Reshaping a nanobody against a cupin domain

The binder covered a surface made largely of beta strands and the loops beside them, a mixture of exposed backbone, hydrophobic side chains and charges. That surface belonged to an (S)-ureidoglycine aminohydrolase cupin domain-containing protein from Alphaproteobacteria.

The target sequence was: MSQTPPATTTVVKTIRFDPASAADPSMPTTTREWYADPTGCFKSGFWASAPGRAEIRYDKDELCVILEGVVRLTDGAGDSQTYRAGDTFVIPRGFTGIWETIEPTRKFYAIHRNGGN

The starting nanobody was: QVQLQESGGGLVQAGGSLRLSCVASGRIFSTDSMVWFRQAPGKERKFVAAIRLTETLYAESVKGRFTISRDNAKNTVHLQMNSLKPEDTAVYYCHSVDSETFDEYWGKGTQVTVSS

Here is the predicted structure of the unmutated complex.
């Protein structure tokens, strides 16, 4: 009978939408990573930002869940969509446009990046 | 990799001034925000000031006394701190979040001590 404990055990990672554990939306962009796989290609966690505007060009796919606040995304053709608490959307790889944080925002994210692109 | 290095801290009398610098190495784009935080002993880290491409932000406690600025040619952000008070005593940290990976980067910090 082995006396050596297992070196590692793979367990489920629980992510809870708990305001105390989320990133702070009263500050410039902050993040709180909750999970990253060993390669860093898949990550999830919380993102928050005070109002502001950023040009974005994604070399990743991102699933976004808005937990509080208001954001607006404008694509390269000038078309806009506004997202609020409870909205879920995907920003696919290759998106180029403008992210506007209209009101202080907290977001759960899951991102996938491929090292080859 | 992005690395952040602070400098310019020291001991100064109340009412004096200091200028902090944060040099960023690696890929820094004009759209990434650069942020100063500070942490007094036994306290939580608190926001001080931030600079983005077109915007600056300040904590209420430092408005009018501190000025954040950017030198894009040198990948350097400065924090000019005037009219310093003993309550400004803290370790000052430079911070940024990579917009592609959402990784956070922190400098090692620079100590500011304001004597009365």
């Amino acid at each position: 009978m082995s006396q050596t404990p297992p070196a590692t055990t793979t367990v489920v990672k629980t992510i809870r939408f708990d305001p105390a554990s989320a990133a702070d939306p009263s500050m410039p962009t902050t993040t709180r990573e909750w999970y990253a796989d060993p390669t860093g290609c898949f990550k999830s966690g919380f993102w928050a930002s005070a109002p502001g505007r950023a040009e974005i060009r994604y070399d990743k796919d991102e699933l976004c869940v808005i937990l509080e606040g208001v954001v607006r995304l404008t694509d390269g053709a000038g078309d806009s969509q506004t997202y609020r608490a409870g909205d879920t959307f995907v920003i696919p790889r290759g998106f180029t446009g403008i992210w506007e944080t209209i009101e202080p925002t907290r977001k759960f994210y899951a991102i996938h990046r491929n090292g080859g692109n | 990799q992005v690395q952040l290095q602070e400098s310019g801290g020291g001991l100064v009398q109340a009412g004096g001034s200091l200028r902090l610098s944060c040099v960023a190495s690696g890929r820094i784009f004009s759209t990434d925000s650069m942020v100063w935080f500070r942490q007094a002993p036994g306290k939580e880290r608190k926001f001080v000031a931030a600079i983005r491409l077109t915007e600056t932000l300040y904590a209420e406690s430092v408005k009018g006394r501190f000025t954040i600025s950017r030198d894009n040619a040198k990948n350097t952000v400065h924090l000019q701190m005037n009219s310093l008070k003993p309550e400004d005593t803290a370790v000052y940290y430079c911070h940024s979040v990579d917009s592609e990976t959402f990784d956070e980067y922190w400098g090692k910090g620079t100590q500011v001590t304001v004597s009365s």

Every structure and binding effect described here came from prediction, not measurement. Residues were numbered sequentially along each chain, without an antibody scheme. All edits were in the binder, and each mutant was compared with the parent, the best design up to that point.

The first mutant combined E to Q at position 55, E to Y at 100 and E to D at 104. It was predicted to bind far less favorably than the parent. Binder E55, in CDR2, had only grazed the target. In CDR3, E100 had hydrogen-bonded to the backbone of target D59, and E104 had rested on target T31. No reliable pose emerged, and the loss could not be assigned to one edit.

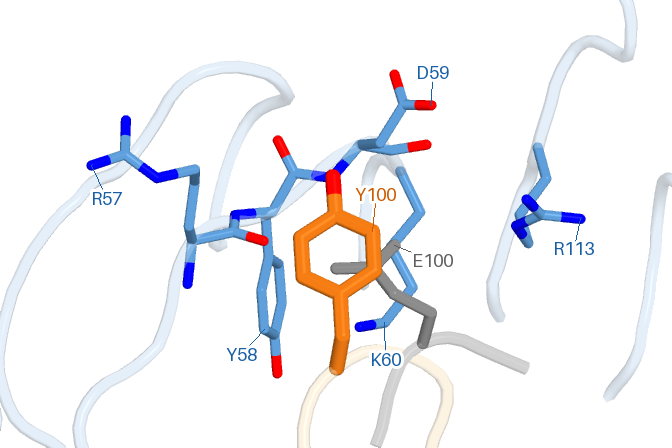
E to Y at position 100, overlaid on the parent's pose near target D59 and K60, with the old side chain gray, the new one orange and target residues blue. In every panel, a dashed line is a polar contact in that particular model; the text counts only contacts that most of the models share.

With R to W at position 52, the binder was predicted to hold the target far less firmly. This CDR2 arginine had hydrogen-bonded to target S49, and the mutant found no convincing placement. A rigid indole was probably a poor substitute for a flexible hydrogen-bond donor.

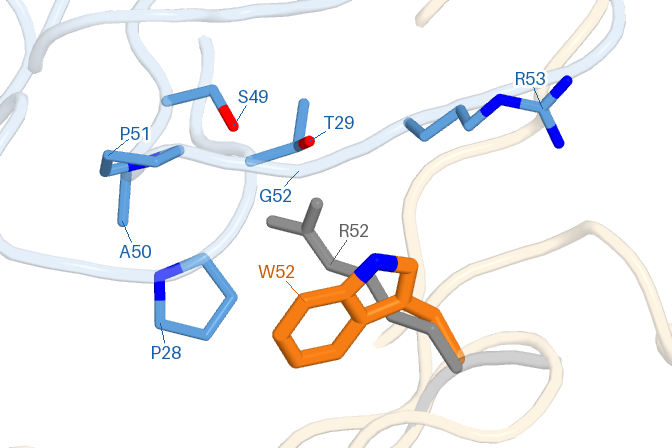
R to W at position 52, overlaid on the parent's pose near target P28, T29 and S49.

The sequence containing E to Y at position 100 and E to D at 104 was computed to bind far more loosely. Again, the pose was uncertain. Disturbing the contacts with target D59 and T31 thus appeared sufficient for a large loss without the edit at 55, though the two edits remained inseparable.

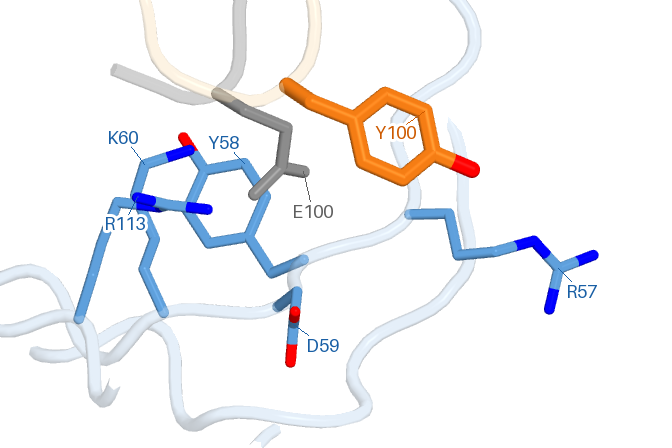
E to Y at position 100, overlaid on the parent's pose beside target Y58, D59 and K60.

Next came F to H at position 102 with E to Q at 104, and simulated binding was less favorable. Binder F102 had nestled among target T31, W47, K60, E62, Y109 and I111. The mutant had no dependable pose. A smaller, more polar ring may have filled that site poorly, although position 104 could also have contributed.

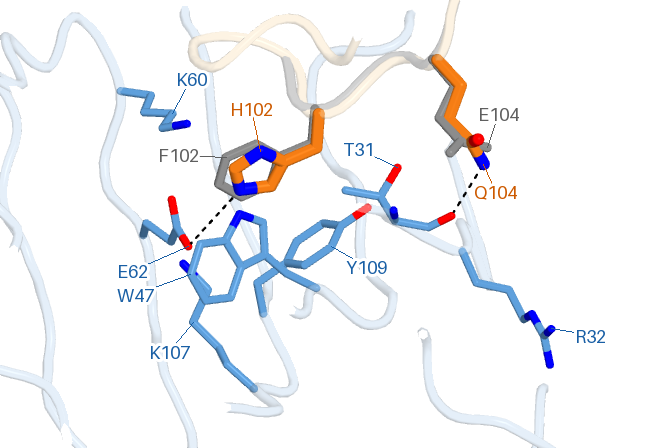
F to H at position 102 and E to Q at 104, with target T31, W47 and Y109.

With S to I at position 99, the binder was predicted to hold on more firmly. This CDR3 residue kept its backbone hydrogen bond to target K60 and now also packed against target I56, a plausible hydrophobic gain. Elsewhere, binder D32 gained a hydrogen bond to target T29, while F102 lost touch with target K60. This mutant became the parent.

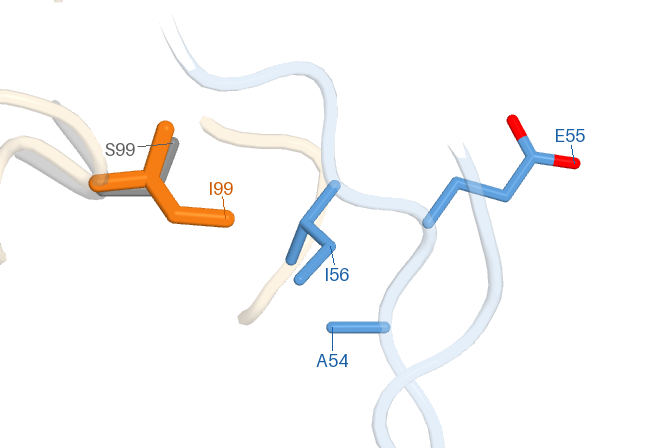
S to I at position 99, beside target A54, E55 and I56.

The sequence containing R to K at position 52 was computed to bind far more loosely. In this parent, the arginine hydrogen-bonded to target T29 and S49 and to the backbone of target A50 and P51. Lysine kept the charge but yielded no trustworthy pose, perhaps because its single amine could not reproduce that network in this setting.

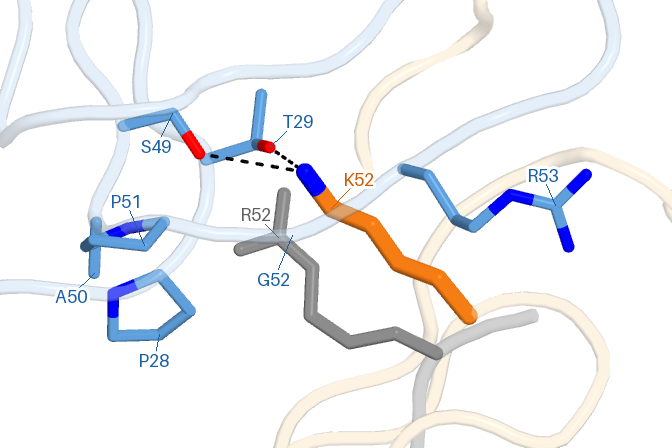
R to K at position 52, with target T29, S49, A50 and P51.

R to K at position 52 then came with T to D at 101, and this mutant was predicted to bind more favorably. The lysine kept the bonds to target T29 and S49, traded those to A50 and P51 for one to the backbone of P28, and packed on P28 and G52. Binder D101 still leaned on target R113, where a negative charge plausibly suited it, and added a backbone hydrogen bond to target K43. Binder L53 and T54 gained hydrogen bonds to target R53.

The edit at 101 had reversed the verdict on lysine, although the contacts did not explain how, and it was never tested alone. Both edits were carried forward.

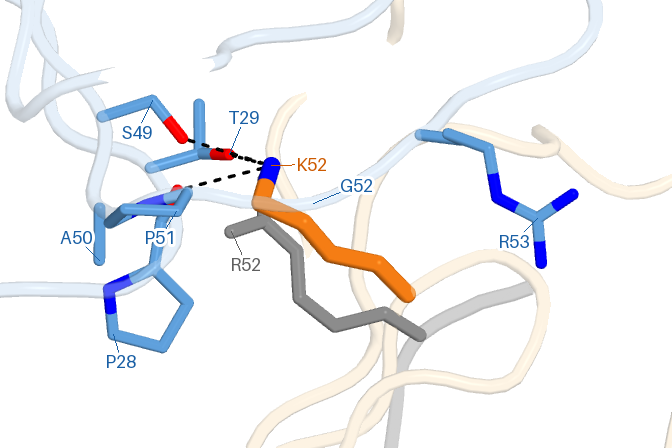
R to K at position 52, among target P28, T29, S49 and G52.

With S to L at position 33, V to T at 35 and T to N at 54, the predicted hold was much weaker. Binder S33 and V35, in CDR1, had respectively hydrogen-bonded to target T29 and packed on target P28, while T54 had bonded to target R53. No clear pose remained. Losing a hydroxyl at 33 or adding one against the proline could each have hurt.

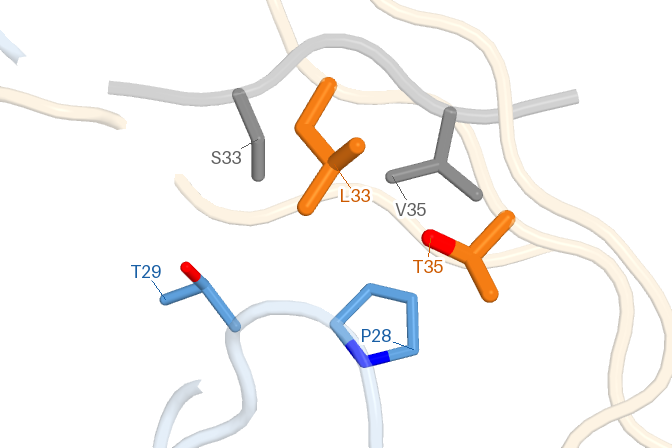
S to L at position 33 and V to T at 35, near target P28 and T29.

The sequence containing T to I at position 31, E to Q at 55 and V to G at 97 was expected to bind far more loosely, and had no settled pose. Binder T31 had touched target E55, binder E55 had a salt bridge with target R53 in this parent, and V97 had packed on target T29 and T31. Neutralizing the acid and deleting the valine side chain were both plausible costs.

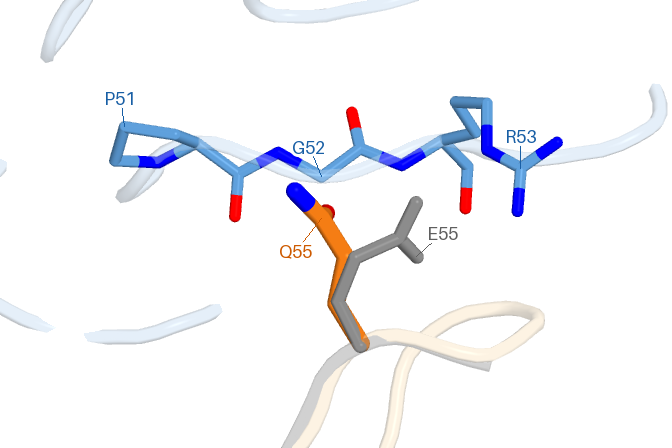
E to Q at position 55, overlaid on the parent's pose beside target P51, G52 and R53.

For L to Y at position 53 with F to V at 102, simulated binding was far less favorable. Binder L53 had paired backbone to backbone with target R53, and F102 had packed among target W47, E62, Y109 and I111. The new pose was unreliable. Valine may have left that site underfilled, but the bulk added at 53 was also suspect.

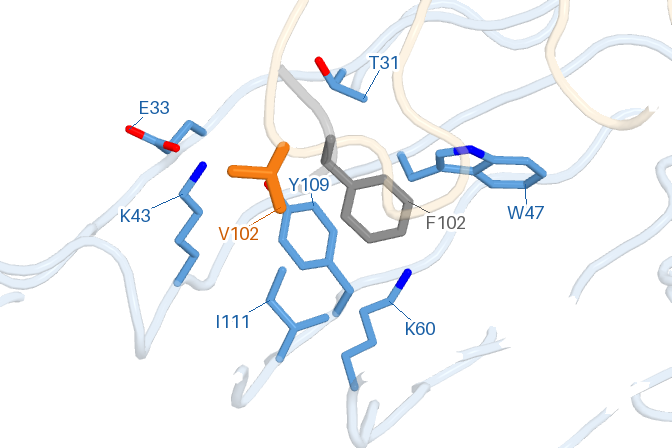
F to V at position 102, overlaid on the parent's pose near target W47, Y109 and I111.

With S to K at position 33, the binder was predicted to hold far less firmly. The serine had hydrogen-bonded to target T29, and the mutant could not be placed with confidence. Together with the earlier leucine mutant, this suggested room for only a small side chain.

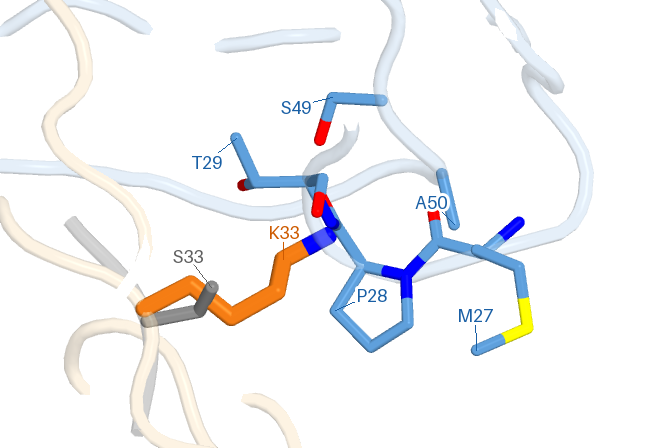
S to K at position 33, overlaid on the parent's pose near target P28 and T29.

The sequence containing D to S at position 32 was computed to bind more loosely. The CDR1 aspartate had packed against target T29 and hydrogen-bonded to it, whereas serine made no lasting contact, probably for lack of reach. Binder F102 regained target K60, apparently without compensating.

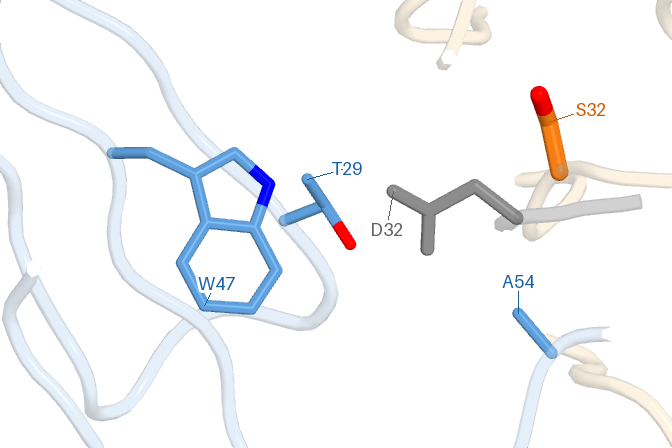
D to S at position 32, near target T29, W47 and A54.

Another mutant combined S to K at position 30, V to I at 97 and F to Y at 102. Its computed binding was more favorable than the parent's. Position 30, previously without a steady contact, just brushed target E55. Isoleucine extended the packing on target T29 and T31 to T30. Tyrosine kept the ring's packing and exchanged a backbone bond to target T31 for hydrogen bonds to target E62 and K107. Its hydroxyl seemed suited to that charged rim, but no edit earned credit alone. All three entered the parent.

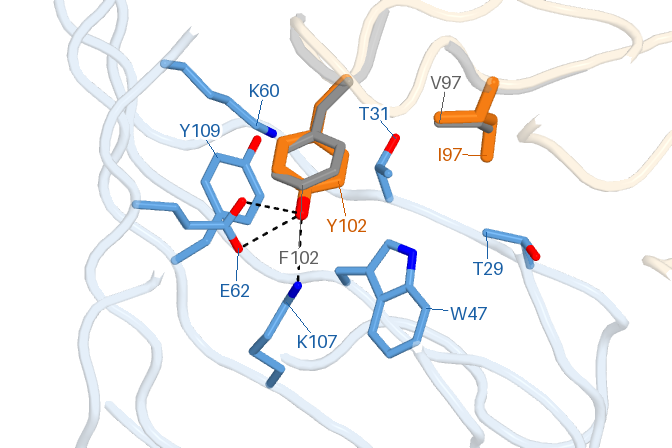
F to Y at position 102 and V to I at 97, with target T29, T31, W47, E62 and K107.

With E to D at position 100, the modelled binder held on about as firmly. The shorter acid kept its hydrogen bond to the backbone of target D59 but lost packing on target Y58 and a backbone bond to target K60. A new bond from binder Y102 to K60 may have offset this. The parent kept its glutamate.

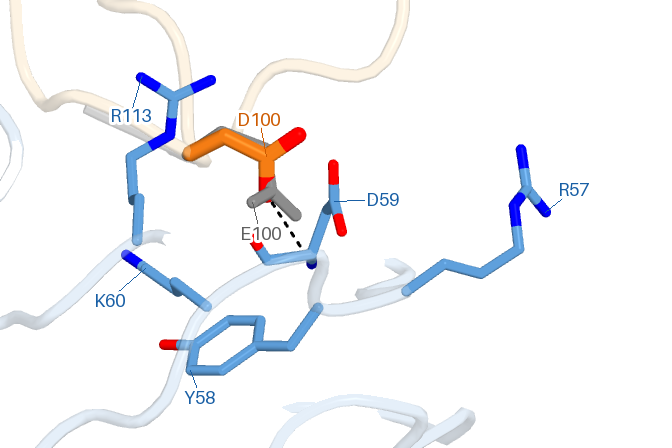
E to D at position 100, beside target Y58, D59 and K60.

The sequence containing I to D at position 99, D to M at 101 and Y to W at 102 was predicted to bind far more loosely. The old residues had hydrogen-bonded to target K60, K43, and E62 and K107, respectively, and no credible pose survived. Moving the charge away from target R113 or replacing the phenol with a larger ring might have been responsible.

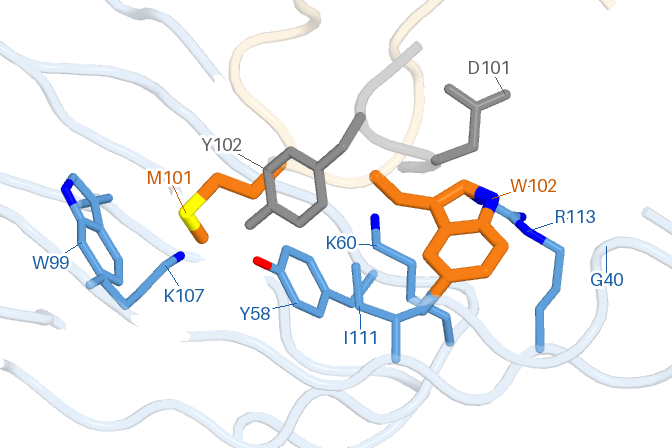
Y to W at position 102 and D to M at 101, with target K60, K107, I111 and R113.

With K to Y at position 52, L to M at 53 and L to F at 57, simulated binding was far less favorable. Tyrosine packed on target P28, T29 and G52 but made none of lysine's hydrogen bonds. Methionine lost the backbone pairing with target R53, while phenylalanine kept target P28 and added A50. Extra packing apparently could not replace CDR2's polar contacts.

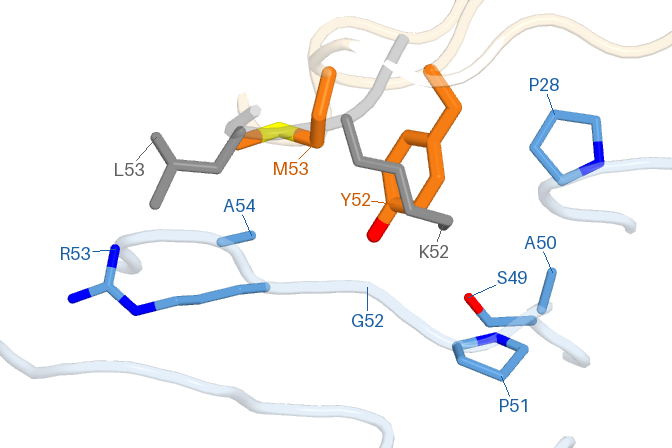
K to Y at position 52 and L to M at 53, near target P28, S49 and R53.

The best design overall carried K30, K52, I97, I99, D101 and Y102, and was predicted to bind far better than the start, with a confidently modelled interface.

Its sequence was: QVQLQESGGGLVQAGGSLRLSCVASGRIFKTDSMVWFRQAPGKERKFVAAIKLTETLYAESVKGRFTISRDNAKNTVHLQMNSLKPEDTAVYYCHSIDIEDYDEYWGKGTQVTVSS

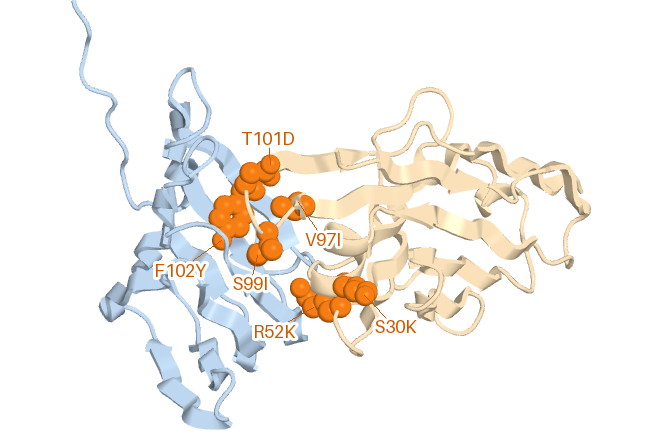
The whole final complex, with the target pale blue, the binder pale orange and side chains that differ from the start as orange spheres.

The predictions favored a hydrophobic cradle for target M27 and P28, supplied by binder V35, F37, F47, A50 and L57. Around target T29 and S49, they favored aspartate at 32, a small serine at 33 and a flexible donor at 52, with lysine preferred only alongside D101. Target R53 was met by the backbone of binder L53, a hydrogen bond from T54 and the charge of E55.

In CDR3, the predictions favored isoleucines at 97 and 99, either acid at 100, aspartate at 101 beside target R113, and tyrosine at 102 between the hydrophobic W47, Y109 and I111 and the charged E62 and K107 of the target. They argued against long side chains at 33, aromatics at 52 and shortening residue 32, and, less certainly because other edits came along, against tyrosine at 100 or anything tried at 102 other than phenylalanine or tyrosine.